Biochemist: The target is a peptide ABC transporter substrate-binding protein from Cyanobacteriota, possibly one domain of it: MIPTTKSIPELLREAQSEASPPDRQPIRILICGVPKGVENLVGYLHVLGFAEVGEWSPPLPSPIEGEVIRILTRYYMS

The starting design is a 90-residue minibinder: PSEPEKILELLRKIADKVAEFAAKHPGAALEYAKRKKKGKVYIYVEPENSDEEIDEELLAELEKLMDELAELLDADNTYIIIEVEPKKNQ

Predicted structure:
């Protein structure tokens, strides 16, 4: 099993919602790793008040066997 | 992980730096990956044009902020990727 060089656009297509507004830029945070580690970190960020658990994508399969990915999307404007 | 306000402030600073990158390099994608436990720090930049010059000081500042965040977080066998998609229109 090879650690992947999978590009960010490939990962995001699997979790993508509908088109974003053209004057906003999404910032995405991907938490990757074994399922327990990913859930612990998502829960920790929730305790910190950074994001609700439901704002993350459901656990997505990773190219790395035994790992999952959860994705949080934020939009920004200057 | 005893300082929640420091972590929230770092996340805000990281978001600001990623937004600054997107403004300077609207045709480029950014991928930054940080694993907390002695993990490899990796910054991957994919410019839309091969001629585009990327602000290396900005990337170094982002790396420094992500290092500070990783020191405050306690996550087993995980890594964090921060990503900006390029805009379609120049």
């Amino acid at each position: 099993m090879i650690p992947t060089t999978k590009s960010i656009p490939e990962l995001l297509r699997e979790a993508q919602s509908e088109a974003s507004p053209p004057d906003r830029q999404p910032i995405r945070i991907l938490i990757c790793g074994v399922p327990k580690g990913v859930e612990n970190l998502v829960g920790y960020l929730h305790v910190l008040g950074f994001a609700e658990v439901g704002e993350w994508s459901p656990p997505l399969p990773s190219p790395i066997e035994g790992e999952v990915i959860r994705i949080l999307t934020r939009y920004y404007m200057s | 992980p005893s300082e929640p306000e420091k972590i929230l402030e770092l996340l805000r600073k990281i978001a600001d730096k990623v937004a600054e990158f997107a403004a300077k390099h609207p045709g480029a994608a950014l991928e930054y990956a940080k694993r907390k436990k002695k993990g490899k720090v990796y910054i991957y930049v994919e410019p839309e044009n091969s001629d585009e010059e990327i602000d290396e000081e900005l990337l170094a500042e982002l790396e420094k902020l992500m290092d500070e965040l990783a020191e405050l977080l306690d996550a087993d066998n995980t890594y964090i990727i921060i990503e900006v998609e390029p805009k379609k229109n120049q």

How does it sit?

Structural biologist: All structures and binding effects here are computed, not measured. The binder's third strand pairs with the target's backbone at Arg28, Leu30 and Cys32. Its first helix lies across target Tyr44, Leu48, Phe50, Ile27 and Tyr76, while its second touches target Leu41. This is our first template, the best design so far, on which variants are built and judged.

Biochemist: What do Ile80Leu, Ile82Asn and Glu85Leu do to the binder?

Structural biologist: That variant ranks far lower. In the template, the strand isoleucines touch target Leu41 and Ile29, and Glu85 forms a salt bridge with target Arg28. Losing hydrophobic surface and a charge pair may matter, but the variant has no reliable pose.

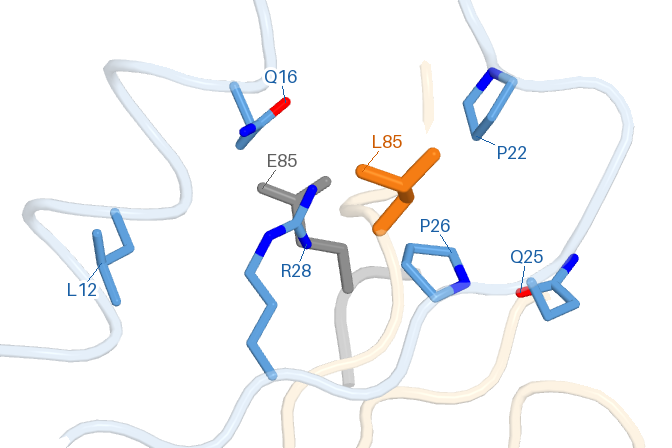
Glu85Leu near target Gln25 and Arg28, with the old side chain gray, the new one orange and target residues blue. The close-ups each come from a single predicted structure, whose polar contacts are dashed; only those that persist from model to model count as bonds in the text.

Biochemist: And Glu31Leu?

Structural biologist: It is predicted to bind far worse. Glu31, on the first strand, only grazes target Ile8, and the variant's placement is uncertain, so the contacts don't explain this.

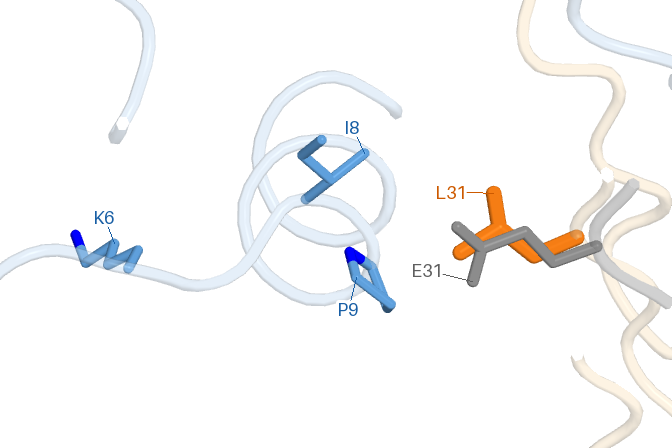
Glu31Leu with target Lys6, Ile8 and Pro9.

Biochemist: What about Tyr79Ser, Ile81Val and Glu83Lys?

Structural biologist: They are expected to hurt. The original residues pair with the target's strand and cover its Cys32, Leu30 and Leu12. No dependable pose emerges, but smaller side chains or a positive charge near target Arg28 could be responsible.

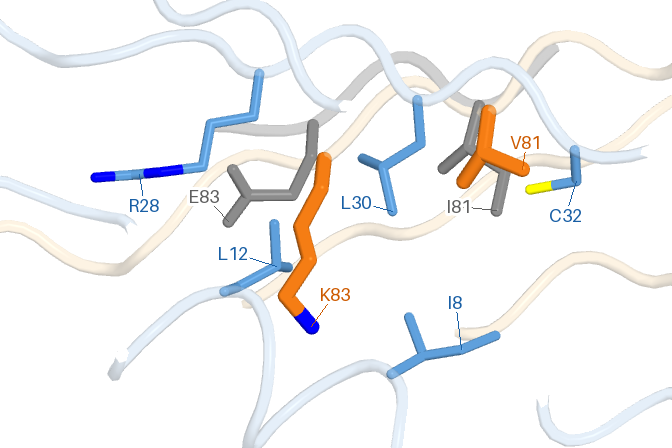
Ile81Val and Glu83Lys with target Leu12, Arg28 and Leu30.

Biochemist: Ile7Thr, Ala75Ile and Tyr79Phe?

Structural biologist: Together they rank far lower. Ile7 rests against target Tyr44 and Leu48, where small, polar threonine may fit poorly. Ala75 lacks a stable contact and Tyr79 touches target Cys32, but with the new pose unresolved, blame stays open.

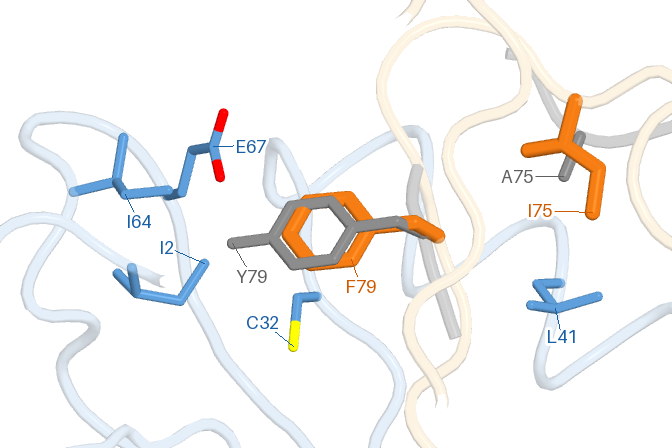
Tyr79Phe and Ala75Ile with target Cys32, Leu41 and Glu67.

Biochemist: How does Asp76Phe fare?

Structural biologist: It is predicted to bind better and becomes the template. The aspartate, on the second helix, only brushes target Val34, whereas phenylalanine lies against target Asn40 and Tyr44. The ring probably covers surface that a short, charged side chain cannot. The first helix also gains contacts with target Leu41, Tyr44 and Leu48.

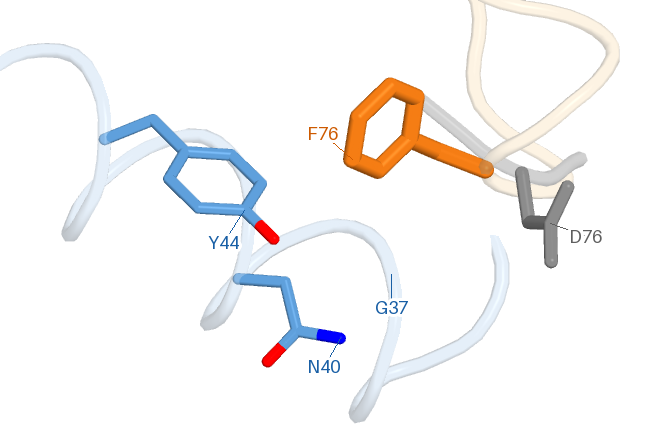
Asp76Phe with target Gly37, Asn40 and Tyr44.

Biochemist: What of Ala22Phe, Thr78Leu and Ile81Val?

Structural biologist: They are expected to hurt badly. Ala22 hardly reaches target Gln25, Thr78 nestles against target Cys32, Gly37 and Val38, and Ile81 covers target Leu30. Awkward new shapes or lost packing are plausible, though no trustworthy pose confirms either.

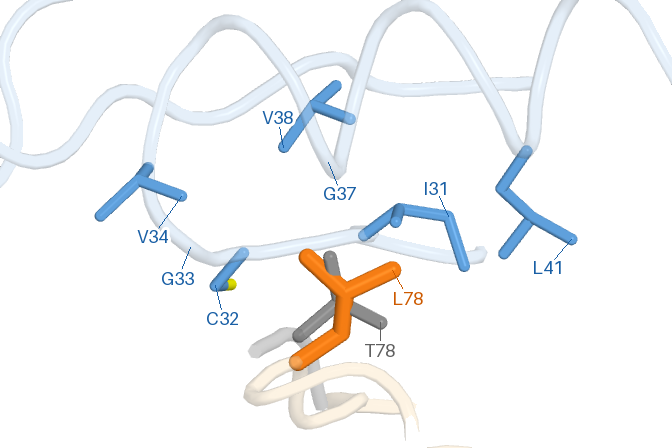
Thr78Leu with target Cys32, Gly37 and Val38.

Biochemist: And Ala22Gln, Thr78Phe and Tyr79Phe?

Structural biologist: This variant also ranks far lower and cannot be placed reliably. A ring may be too bulky for Thr78's niche beside target Gly37, although that mutation isn't isolated.

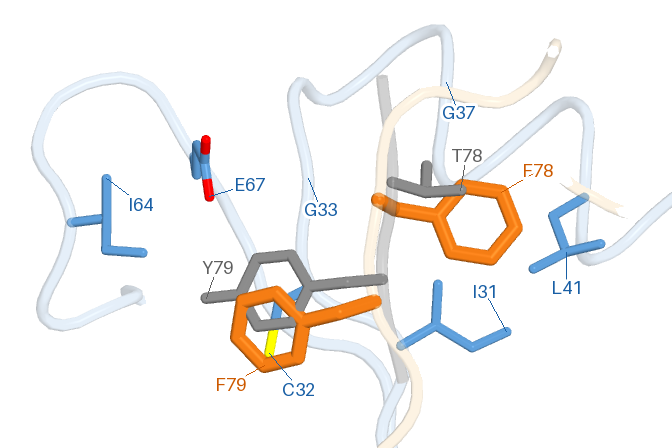
Tyr79Phe and Thr78Phe with target Cys32, Gly37 and Leu41.

Biochemist: Glu31His, Asn77Glu and Glu83Asp?

Structural biologist: Predicted binding is about the same, so the template stays. His31 remains marginal, and Glu77 keeps the loop's backbone hydrogen bond with target Val34. Asp83 retains its strand pairing and adds a salt bridge to target Arg28, without net benefit to the variant.

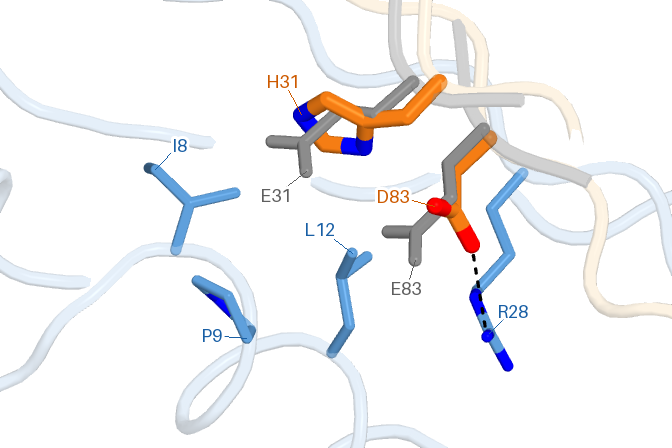
Glu83Asp and Glu31His with target Ile8, Leu12 and Arg28.

Biochemist: What does Ile82Asp do?

Structural biologist: It is predicted to bind far worse. Ile82 lies against target Ile29, and the variant has no convincing pose. Placing a charge against that hydrophobic side chain is probably costly, since aspartate must shed water without gaining a partner.

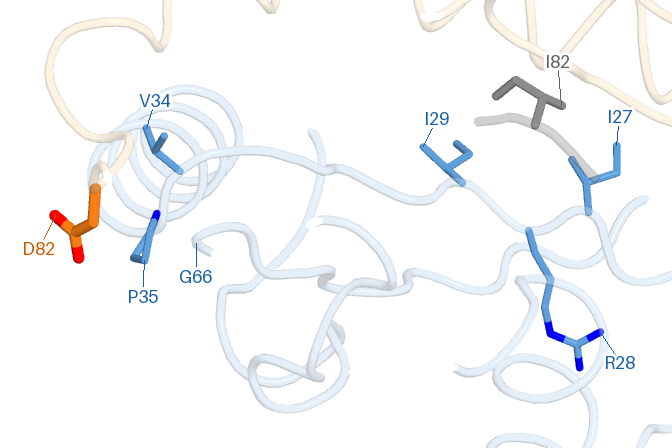
Ile82Asp laid onto the template's pose, with target Ile27, Arg28 and Ile29.

Biochemist: How about Leu8Ala, Lys38Gly and Thr78Ile?

Structural biologist: They rank about level and aren't kept. Ile78, branched like threonine, adds contacts with target Gly33 and Leu41, while binder Leu73 loses the latter. Ala8 largely gives up leucine's hold on target Leu45, Leu48 and Phe50, and position 38 stays off the interface. Gains and losses may cancel.

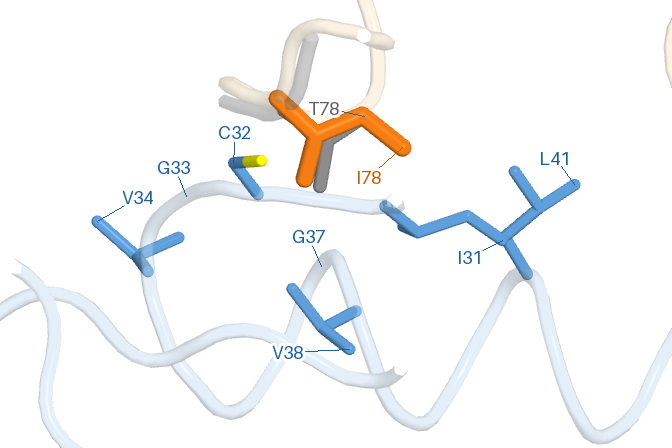
Thr78Ile with target Gly33, Val38 and Leu41.

Biochemist: Ala22Gln, Glu31Leu and Ile80Val?

Structural biologist: Little change is expected, and the template stands. Gln22 only skims the target, Leu31 makes no lasting contact, and the shorter Val80 keeps target Ile31 but loses target Ile29. Glu31Leu is tolerated here, so its earlier penalty seems to depend on context.

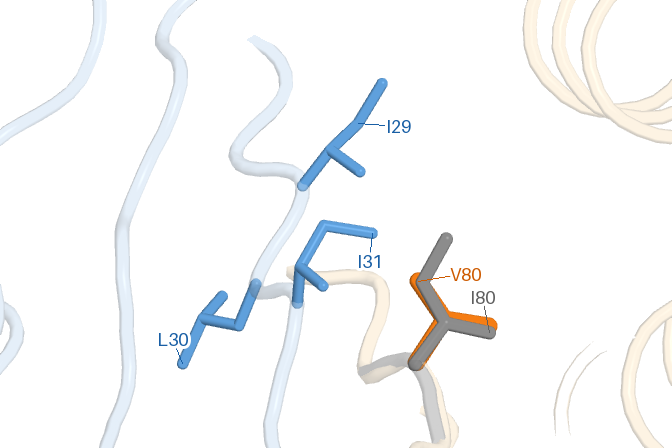
Ile80Val with target Ile29, Leu30 and Ile31.

Biochemist: And Asn77Phe?

Structural biologist: It ranks far lower. Asn77 touches target Val34 and bonds to its backbone; the variant's pose is uncertain. Since glutamate is tolerated here, the trouble may be a bulky, nonpolar ring in this loop.

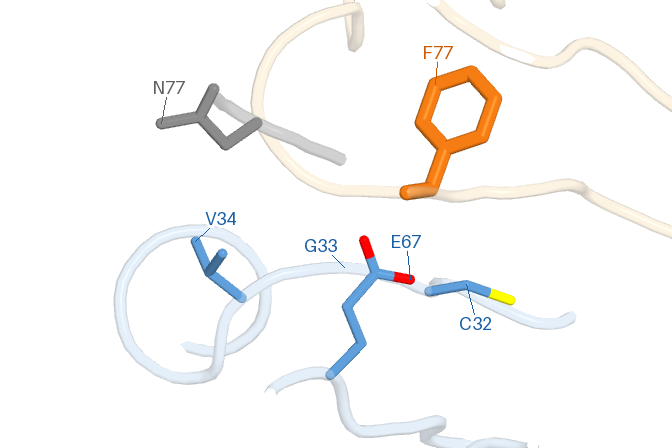
Asn77Phe laid onto the template's pose, with target Gly33 and Val34.

Biochemist: What happens with Ala15Met, Tyr32Met and Glu85Thr?

Structural biologist: They are expected to help, and all three enter the template. Ala15 scarcely reaches the target from the first helix, whereas long, flexible methionine meets its Ile27, Ile29, Arg74 and Tyr76. Position 32 stays off the interface, Thr85 loses the salt bridge to target Arg28, and binder Ile80 and Ile82 lose some packing. Met15 is the likeliest contributor, but isn't tested alone.

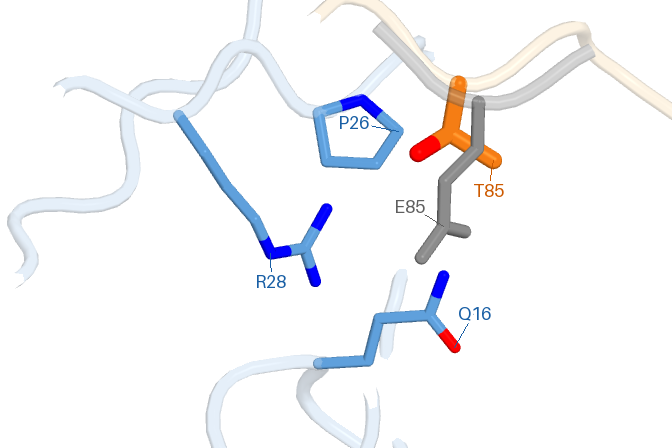
Glu85Thr with target Gln16, Pro26 and Arg28.

Biochemist: Then Ala19Val, Ala23Arg and Thr85Glu?

Structural biologist: This variant ranks higher and becomes the template. Val19 keeps alanine's contact with target Tyr76. Arg23 reaches that ring, which Ala23 does not, and hydrogen-bonds to the backbone of target Met77. Binder Ala22 joins them on the ring as Met15 leaves it. The restored Glu85 lacks threonine's backbone bond to target Gln25, so the gain plausibly comes from the helix.

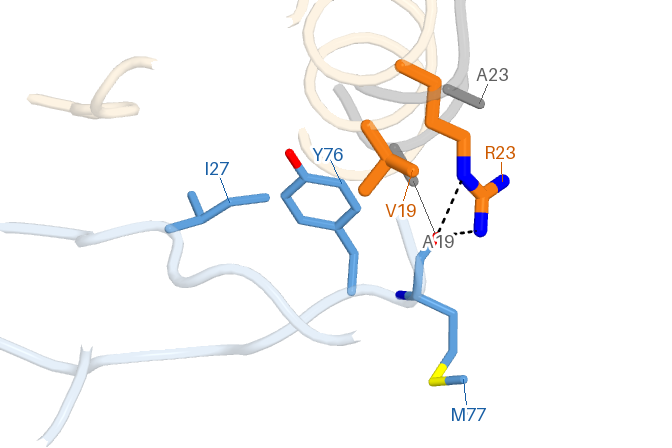
Ala19Val and Ala23Arg with target Ile27, Tyr76 and Met77.

Biochemist: What about Arg12Leu?

Structural biologist: It is predicted to bind about equally and isn't adopted. The arginine only grazes target Gly49 and Phe50. Leucine settles against that phenylalanine, but binder Met15 shifts away from target Ile27, perhaps trading one contact for another.

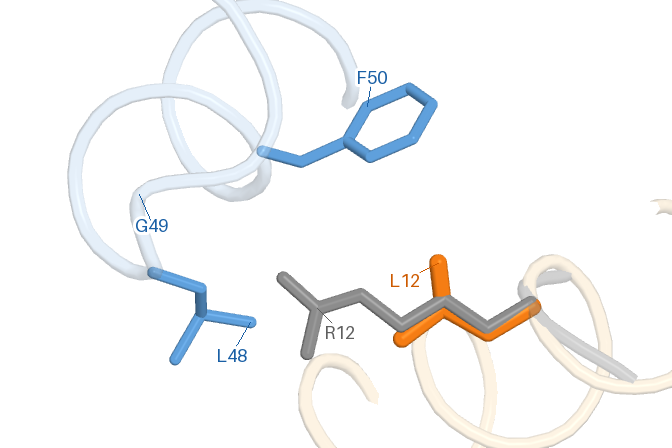
Arg12Leu with target Leu48, Gly49 and Phe50.

Biochemist: Pro4Ala, Val19Ala and Asn77Gly?

Structural biologist: They rank lower. The alanines still touch target Tyr44 and Tyr76. Gly77 keeps the backbone bond to target Val34 but loses the packing, and binder Arg23 loses its bond to target Met77. Despite new contacts elsewhere, less coverage and a floppier loop could explain the drop.

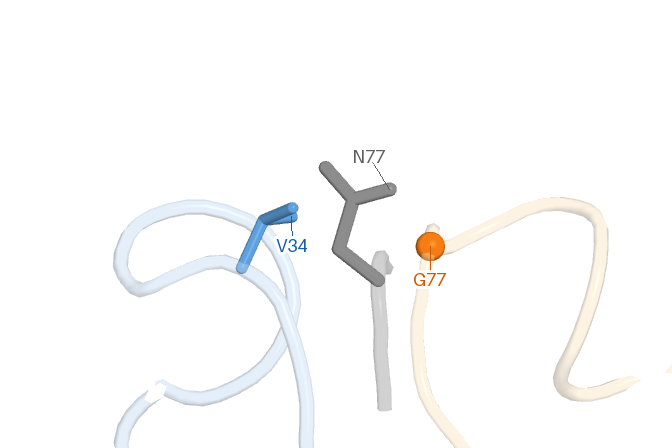
Asn77Gly with target Val34.

Biochemist: And Leu11Trp, Met15Ala and Tyr79Phe?

Structural biologist: They are predicted to bind far worse. Trp11 keeps leucine's contacts with target Leu45 and Phe50 and adds target Ile29, Ile31 and Trp56, while Phe79 preserves the strand pairing. However, Ala15 loses target Ile27 and Ile29, and binder Ala22 and Arg23 leave target Tyr76. Tryptophan may wedge the helix away just as methionine's support disappears.

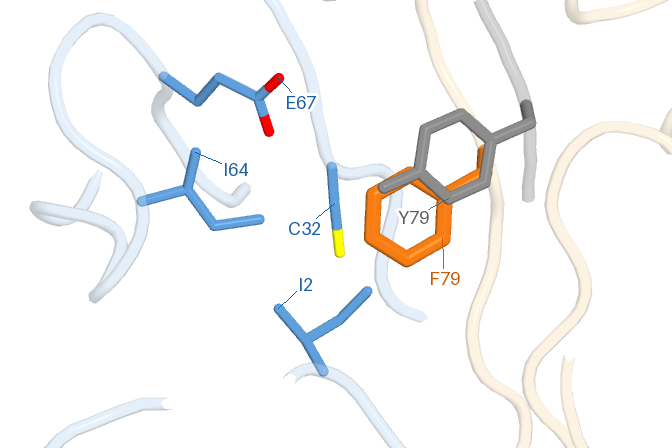
Tyr79Phe with target Cys32, Ile64 and Glu67.

Biochemist: How does Arg12Thr fare?

Structural biologist: It ranks about the same, leaving the template unchanged. Threonine drops arginine's faint contacts with target Gly49 and Phe50, and binder Leu8 loses target Leu45. With leucine also neutral, position 12 appears permissive.

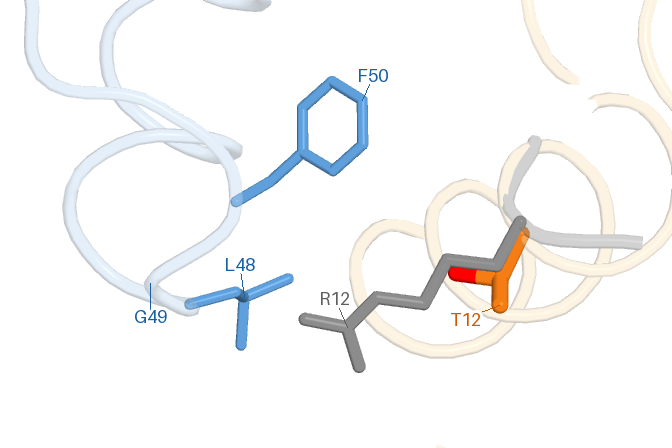
Arg12Thr with target Leu48, Gly49 and Phe50.

Biochemist: Which design is best overall?

Structural biologist: The one carrying Ala15Met, Ala19Val, Ala23Arg, Tyr32Met and Asp76Phe, which has a confidently modelled interface and is predicted to bind far better than the start: PSEPEKILELLRKIMDKVVEFARKHPGAALEMAKRKKKGKVYIYVEPENSDEEIDEELLAELEKLMDELAELLDAFNTYIIIEVEPKKNQ

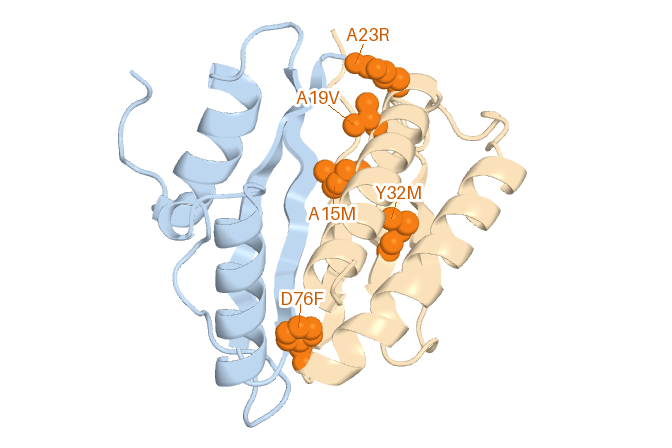
The final complex, target pale blue and binder pale orange, with side chains that differ from the start as orange spheres.

Biochemist: What does this target want from a binder?

Structural biologist: The predictions favor backbone pairing from binder positions 77, 79, 81 and 83 to target Val34, Cys32, Leu30 and Arg28, with hydrophobic side chains at 80 to 82, a polar one at 77 and threonine or perhaps isoleucine at 78. They also favor an aromatic ring at 76 against target Tyr44.

Along the first helix, they favor aliphatic residues at 7, 8 and 11 over target Leu41, Leu45, Leu48 and Phe50, a long hydrophobic one at 15 over target Ile27 and Ile29, and Val19 with Arg23 around target Tyr76.

They argue against aspartate at 82 and phenylalanine at 77. Leucine or phenylalanine at 78, tryptophan at 11, glycine at 77, shortening Ile81 and replacing Tyr79 also look risky, though those mutations appear only in combinations.